The target is phloretin hydrolase from Candidatus Lokiarchaeota.

Target sequence: MNKKKSNNETIDLIVEHELSRVSPEMIDWWWDHIDNSERYRLWHPKDHKSFEWEVSPESAKGHMGAIHRVVEIIEGRPTTLRIRWENPDSIPIKAEFNHKNAASVLNNKDNPISWILHEYQSIPNGTFLRSTFRLPAQVPNSFIEDLKKHNIEEIGYFTEFLPRLYEEER

Starting nanobody, numbered sequentially along the chain: QVQLQESGGGLVQAGGSLRLSCKASGIILSDLVNTWYRQAPGKERELVALIAKSGSTFTVDSVKGRFTISRDNVQNTVYLEMNNLKPEDTAVYYCNAFDSERNVNYWGQGTQVTVSS

Co-folded model of the target and the binder:
């Protein structure tokens, strides 16, 4: 496990992906087009169960600040998460690639409890993508391993559906 | 014990060329993502070029067309060929390898590149 010490008692899980025949532009498009449960399940057919906007992109000033409520399987259990889109330049994780999407997982008081950065760059015949999850240091190792598996699978599914969907709907 | 050893830095005039090397021991570089970073005085460290496990590469816009990352799997060495060097390229250059199975970054100690006009 890549254990990055932090004065704020956090650890980072970093997962890296090579995605054949998926472009950064397709991934950029994807973030704007997850708008219902059917779309959300394309991204992870087994773990993603439902999606709805709690604060829609139209209600937020642009995409930053929109909040979606999702149900996904975490460590074998259906779990409701509230996830806010974040400005990639204002989260604790420093982005290094030109393409990026950032989010936070919220508690009941709308305070971030963890941070998510997906950043990516074109490579020949595809995209290199890095996912960083900044988590409270106290999370069990079993949660980290489940999240790693989930991320490998969900980002990997882009190659299964995204090029066709992008061409059909852009 | 894992070690990354950079070499090939030095003083060069603008328009010149250098080739940096990063030789690894204790790990197999081709099993890992390898990255060159640089840090100029008073600035934060920045990514310069990356070579993926597959051998696919990319470089950042500021050095695109001038710098090339490559890997020699027999010598277990990653290179950064730097052409048409500019004073703005002056920095300490660091080699990085990321072990995704252990979730660990390995860093070299850096090599200085100084480009004079």
């Amino acid at each position: 496990m890549n254990k990055k010490k932090s004065n704020n008692e956090t650890i980072d899980l970093i997962v890296e992906h090579e995605l054949s025949r998926v472009s950064p532009e397709m991934i950029d498009w994807w973030w704007d087009h997850i708008d219902n449960s059917e779309r959300y399940r394309l991204w992870h057919p087994k773990d993603h169960k439902s999606f709805e906007w709690e604060v829609s992109p139209e209600s937020a000033k642009g995409h930053m600040g929109a909040i979606h409520r999702v149900v996904e399987i975490i460590e074998g259990r259906p779990t409701t998460l509230r996830i806010r889109w974040e400005n990639p330049d204002s989260i604790p994780i420093k982005a290094e690639f030109n393409h990026k999407n950032a989010a936070s997982v919220l508690n009941n008081k709308d305070n971030p409890i963890s941070w998510i950065l997906h950043e990516y760059q074109s490579i020949p015949n595809g995209t290199f993508l890095r996912s960083t999850f900044r988590l409270p240091a106290q999370v069990p190792n079993s949660f980290i391993e489940d999240l790693k598996k989930h991320n490998i699978e969900e980002i990997g599914y882009f190659t299964e559906f995204l090029p066709r969907l992008y061409e059909e709907e852009r | 014990q894992v070690q990354l050893q950079e070499s090939g830095g030095g003083l060069v005039q603008a328009g010149g060329s250098l080739r940096l090397s990063c030789k690894a021991s204790g790990i197999i570089l081709s099993d890992l993502v390898n990255t060159w970073y640089r840090q100029a005085p008073g600035k934060e460290r920045e990514l310069v070029a990356l070579i993926a496990k597959s051998g696919s590469t990319f470089t950042v816009d500021s050095v695109k067309g001038r710098f090339t990352i490559s890997r020699d799997n027999v010598q277990n060495t990653v290179y950064l060929e730097m052409n048409n060097l500019k004073p703005e390229d002056t920095a300490v250059y660091y080699c990085n390898a990321f072990d995704s199975e252990r979730n660990v970054n390995y860093w070299g100690q850096g090599t200085q590149v100084t480009v004079s006009s």

All structures and binding effects described here are computed, not measured.

What do S56A in CDR2 and F98Y in CDR3 do to the starting nanobody, our first template?

Prediction: The mutant binds far more weakly, and the template stays. Ala56, like the serine, rests against the target's Ile123. Tyr98 adds a hydrogen bond to the backbone of target Ile14 but gives up phenylalanine's packing on Glu16, while binder Phe58 loses target Phe128. The new bond apparently does not make up for the lost packing.

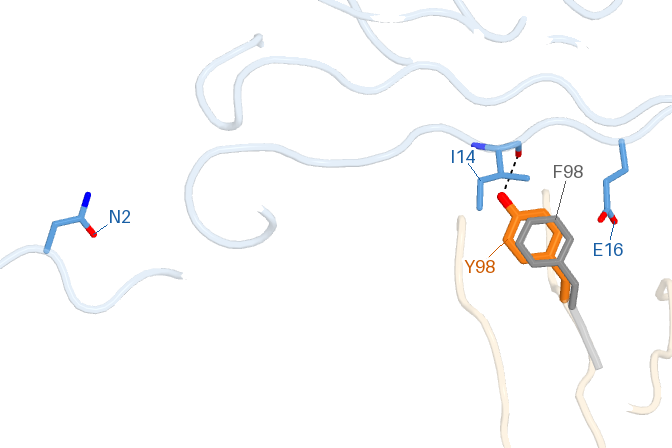
F98Y near target Ile14 and Glu16, with the old side chain gray, the new one orange and target residues blue. Only one of the repeated predictions is pictured each time, with dashes for its possible hydrogen bonds; some don't hold up in repeat predictions, and the text doesn't count them.

How does the template respond to N103H and V104Q in CDR3?

Prediction: Binding is much worse, so neither is kept. In the template, Asn103 packs against target Leu13 and Val104 only grazes target Asn2. The mutant has no reliable pose, leaving the cause unclear.

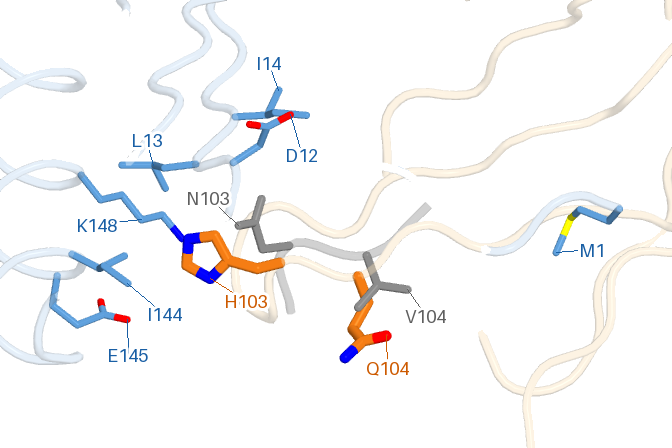
N103H and V104Q near target Asp12, Leu13 and Ile14.

What follows from F58L in CDR2 with E101S in CDR3?

Prediction: This mutant binds more weakly and is set aside. Phe58 lies against the target's Phe97, Gln121, Ile123 and Phe128, whereas the smaller leucine misses both aromatic rings here. Binder Lys53 also loses its backbone hydrogen bond to target Glu18. Residue 101 only brushes target Lys148 in either form.

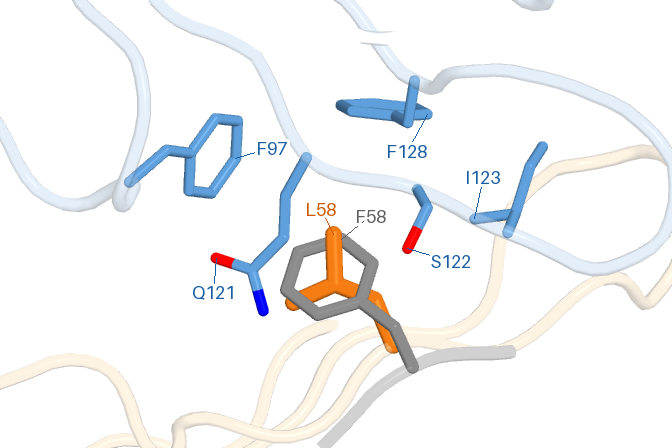
F58L among target Phe97, Gln121, Ile123 and Phe128.

What about S56G in CDR2 with R102Y in CDR3?

Prediction: The pair binds far worse and is dropped. Glycine removes the side chain that meets target Ile123 and may loosen the loop, while Arg102 has no lasting target contact to lose. With no dependable pose, either substitution could be responsible.

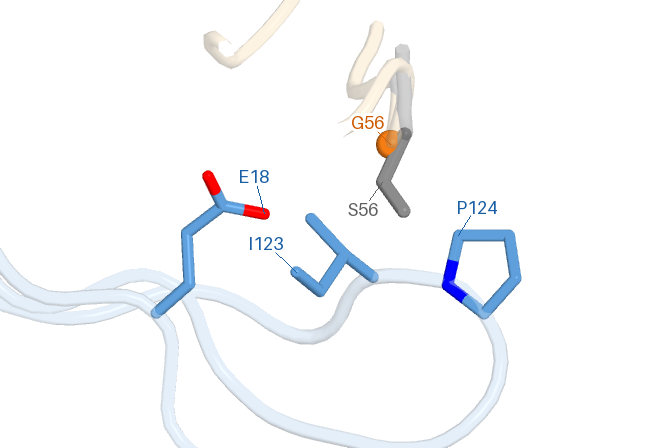
S56G overlaid on the template's pose, near target Glu18, Ile123 and Pro124.

How do L32A in CDR1 and S56R in CDR2 affect binding?

Prediction: The mutant binds more tightly and becomes the template. Where serine meets only target Ile123, Arg56 packs along Ile123 and Pro124, hydrogen-bonds to the Pro124 backbone and forms a salt bridge with Glu18. Its long stem and charged tip suit this mix of nonpolar and acidic neighbors. Residue 32 makes no steady contact before or after, so arginine is the likelier contributor, though it is not tested alone.

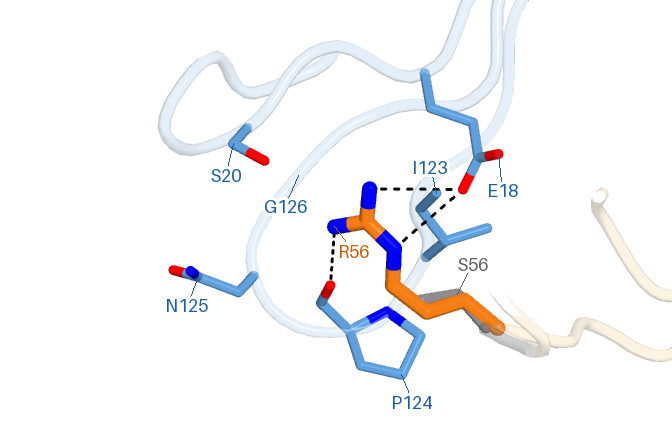
S56R near target Glu18, Ile123 and Pro124.

On this template, what happens with L29F in CDR1 and F58L?

Prediction: Binding is about the same, and the template is retained. Residue 29 forms no stable target contact either way. Phe58 in this template packs against the target's Phe97, Gln121 and Ile123, and leucine reaches the same residues, suggesting that an aromatic ring is not essential.

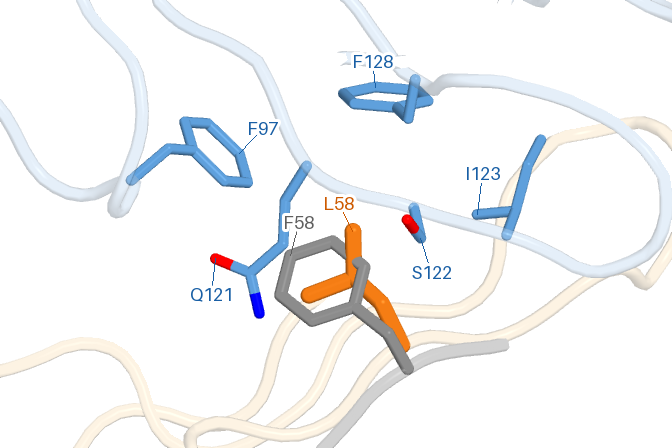
F58L beside target Phe97, Gln121 and Ile123.

And if F58L is paired with N105D in CDR3?

Prediction: This combination binds better, and both substitutions enter the template. Leu58 keeps the target's Phe97, Gln121 and Ile123 and adds Phe128, while binder Leu50 gains target Phe97. Asn105 only skims target Ile14, and Asp105 has no steady contact. The hydrophobic cluster looks more complete, but F58L has fared differently with each partner and cannot take the credit alone.

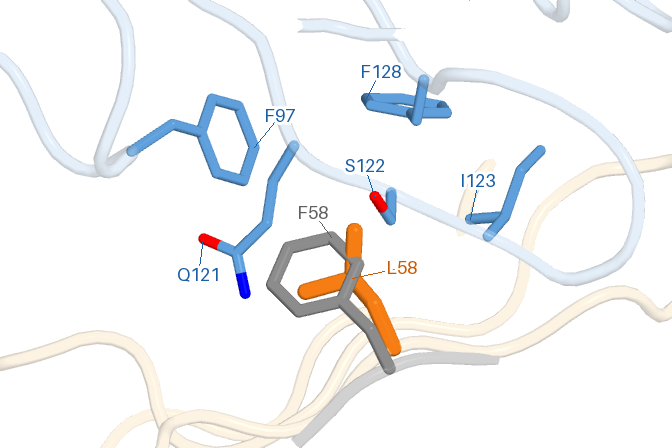
F58L with target Phe97, Gln121, Ile123 and Phe128.

What is the effect of A52L and R56S, both in CDR2?

Prediction: Binding is far weaker, and the template stands. Serine barely reaches the target's Glu18 and Ile123, giving up arginine's salt bridge, its packing and its hydrogen bonds to Pro124 and, in this template, Ser20. Leu52 meets target Glu18 and Phe128 just as alanine does. Binder Val33 loses target Phe128 and binder Ser54 loses its backbone bond to Glu18, although binder Glu44 gains packing on target Lys94. Removing arginine is a plausible cause, and bulk at 52 may contribute.

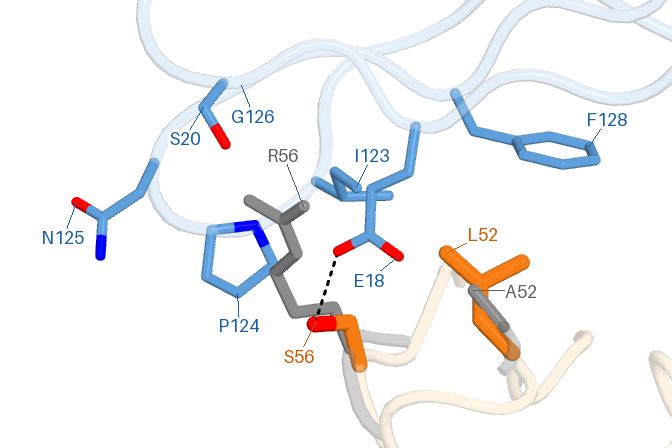
R56S and A52L near target Glu18, Ser20, Ile123, Pro124 and Phe128.

How do A52K and T57F in CDR2 fare?

Prediction: The mutant binds much worse and is not adopted. Ala52 sits against target Glu18 and Phe128, while Thr57 only grazes target Ile123 and Pro124. Lysine could in principle pair with Glu18, but no convincing pose emerges, perhaps because the larger side chains lack room.

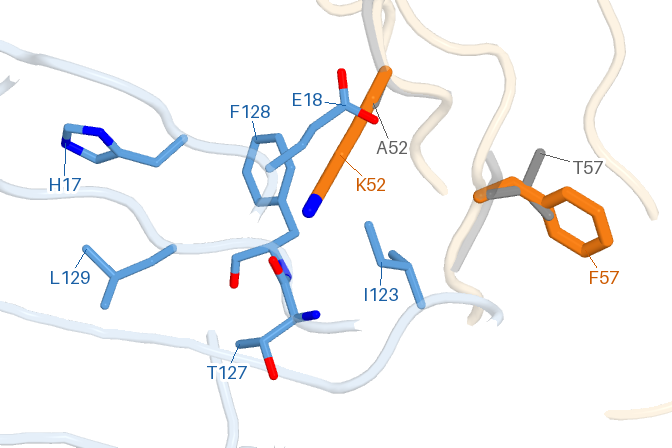
A52K and T57F overlaid on the template's pose, near target Glu18, Ile123 and Phe128.

What comes of L58R in CDR2 with S100W in CDR3?

Prediction: Binding weakens greatly, so the template is unchanged. Arginine would put a charge where Leu58 meets the target's Phe97, Ile123 and Phe128. Tryptophan adds bulk where the Ser100 backbone hydrogen-bonds to target Lys148. Either might disrupt the fit, and the mutant's pose is too uncertain to tell.

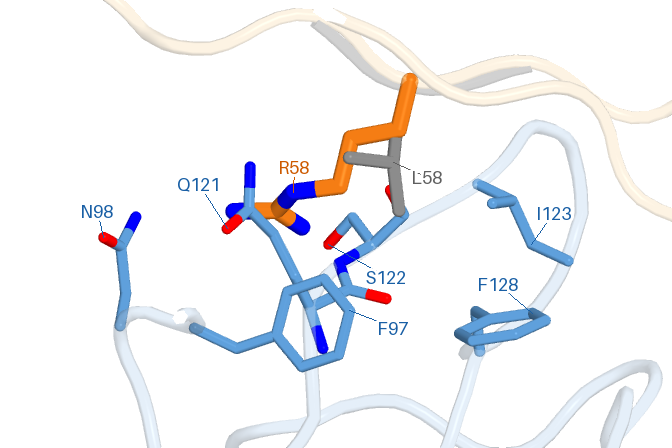
L58R overlaid on the template's pose, among target Phe97, Gln121, Ile123 and Phe128.

What do A52V and K53H in CDR2 bring?

Prediction: This mutant binds far more weakly and is discarded. It has no reliable pose. Lys53 hardly touches target Glu18 in the template, whereas Ala52 packs against both Glu18 and Phe128. Valine, leucine and lysine at 52 all accompany large losses, which suggests limited space, though each comes with another substitution.

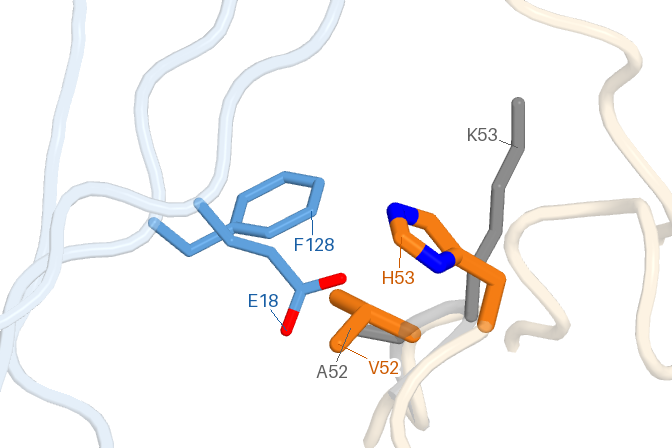
A52V and K53H overlaid on the template's pose, near target Glu18 and Phe128.

How does L58R behave alongside R102K in CDR3?

Prediction: Binding is much worse, and neither substitution is carried forward. No trustworthy pose is found. R102K conserves the charge at a position without steady target contact, so suspicion falls on Arg58, whose charged tip seems ill suited to the target's largely nonpolar patch.

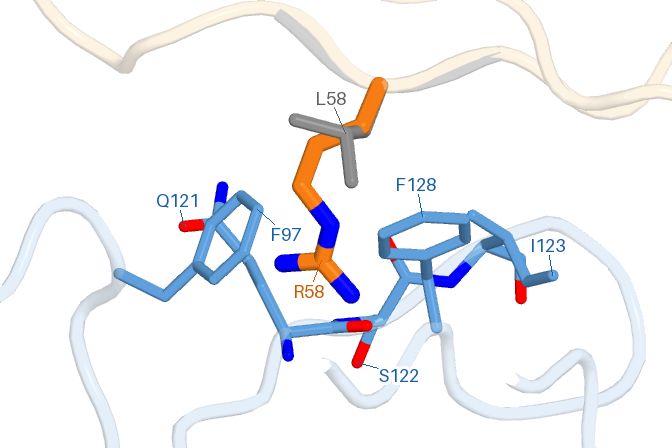
L58R overlaid on the template's pose, beside target Phe97, Ile123 and Phe128.

What happens with L50D and L58V in CDR2?

Prediction: The mutant binds far worse, leaving the template in place. Both leucines pack against the target's Phe97 and Phe128. Aspartate brings a charge to those rings and valine shortens the reach toward them, which may explain why no clear pose forms.

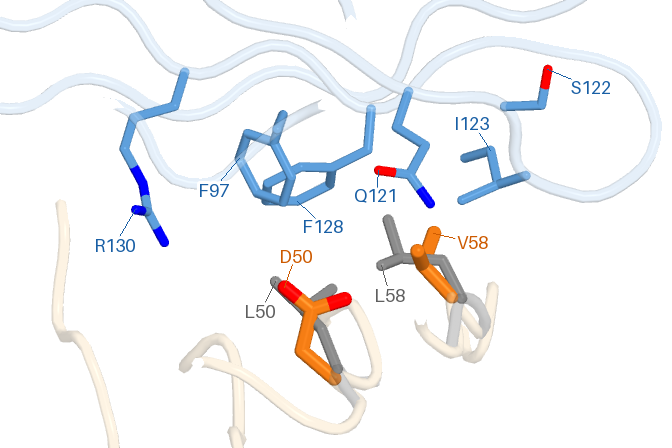
L58V and L50D overlaid on the template's pose, near target Phe97, Ile123 and Phe128.

Where do T57F and L58E in CDR2 lead?

Prediction: The pair binds much more weakly and is rejected. Again the pose is undefined. Glutamate replaces leucine's hydrophobic packing with a charge, so the target's Phe97 and Phe128 may dislike either sign here. However, T57F, at a position that scarcely touches the target, also appears in an earlier large loss and may share the blame.

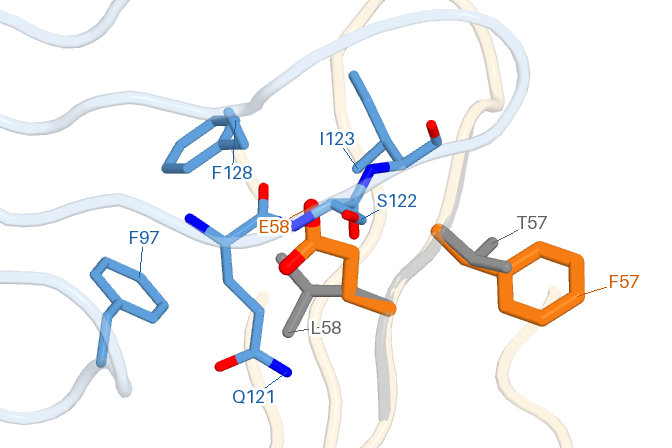
L58E and T57F overlaid on the template's pose, near target Phe97, Gln121, Ile123 and Phe128.

What do R56I and L58I in CDR2 do?

Prediction: Binding is far weaker, and the template holds. Ile56 packs against the target's Glu18 and Ile123 but loses the salt bridge and all contact with Ser20 and Pro124. Ile58 keeps the target's Phe97, Ile123 and Phe128 but misses Gln121. Binder Leu47 and Leu50 lose target Phe97, and binder Val33 loses target Phe128. Hydrophobicity alone seems insufficient without the polar bonds and the matching shape.

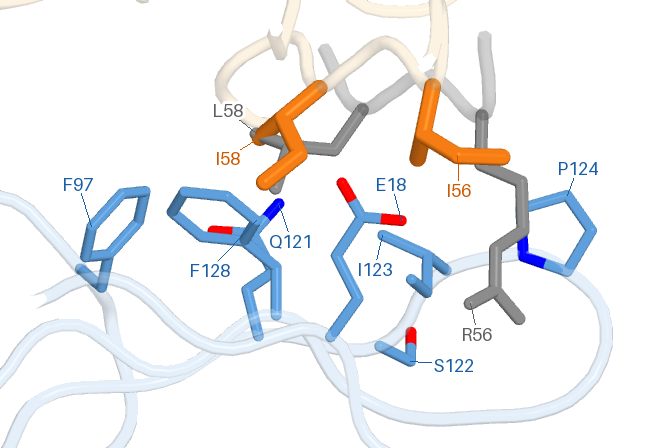
L58I and R56I near target Glu18, Phe97, Gln121, Ile123 and Phe128.

The best design carries L32A, S56R, F58L and N105D, and is predicted to bind far better than the starting nanobody.

Final sequence: QVQLQESGGGLVQAGGSLRLSCKASGIILSDAVNTWYRQAPGKERELVALIAKSGRTLTVDSVKGRFTISRDNVQNTVYLEMNNLKPEDTAVYYCNAFDSERNVDYWGQGTQVTVSS

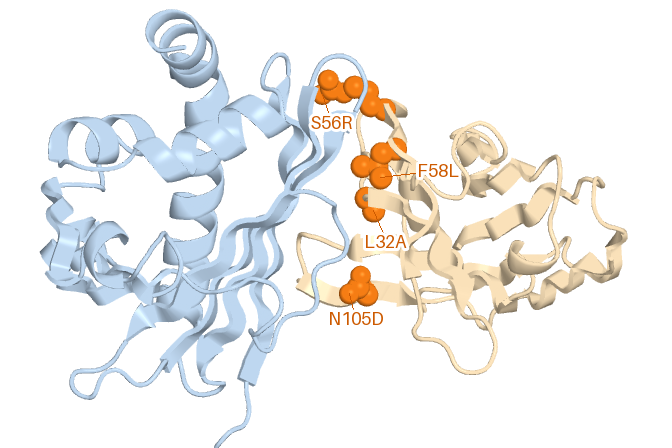
The final complex, with the target pale blue, the binder pale orange and side chains that differ from the start as orange spheres.

The predictions favor a binder that covers the target's Phe97, Ile123 and Phe128 with nonpolar side chains and engages Glu18 with polar ones. Leu50 and Leu58 supply that cover, helped by Val33 and Leu47, and phenylalanine is also workable at 58. Position 56 favors arginine, which spans the target's Glu18, Ser20, Ile123 and Pro124. Position 52 appears to need a small residue such as alanine, with nearby Ser54 hydrogen-bonding to target Glu18.

In CDR3, the modelled interface uses Phe98 against target Ile14 and Glu16, Asn103 along target Asp12 to Ile14, and the Ser100 backbone at target Lys148. Framework Tyr37 bonds to target Glu96, and framework Glu44 and Arg45 hold target Lys94, though these positions are never varied.

Because every substitution is tested in a pair, the cautions are inferences. The predictions disfavor charge at binder positions 50 and 58, valine or isoleucine at 58, added bulk at 52 or 57, and giving up arginine at 56.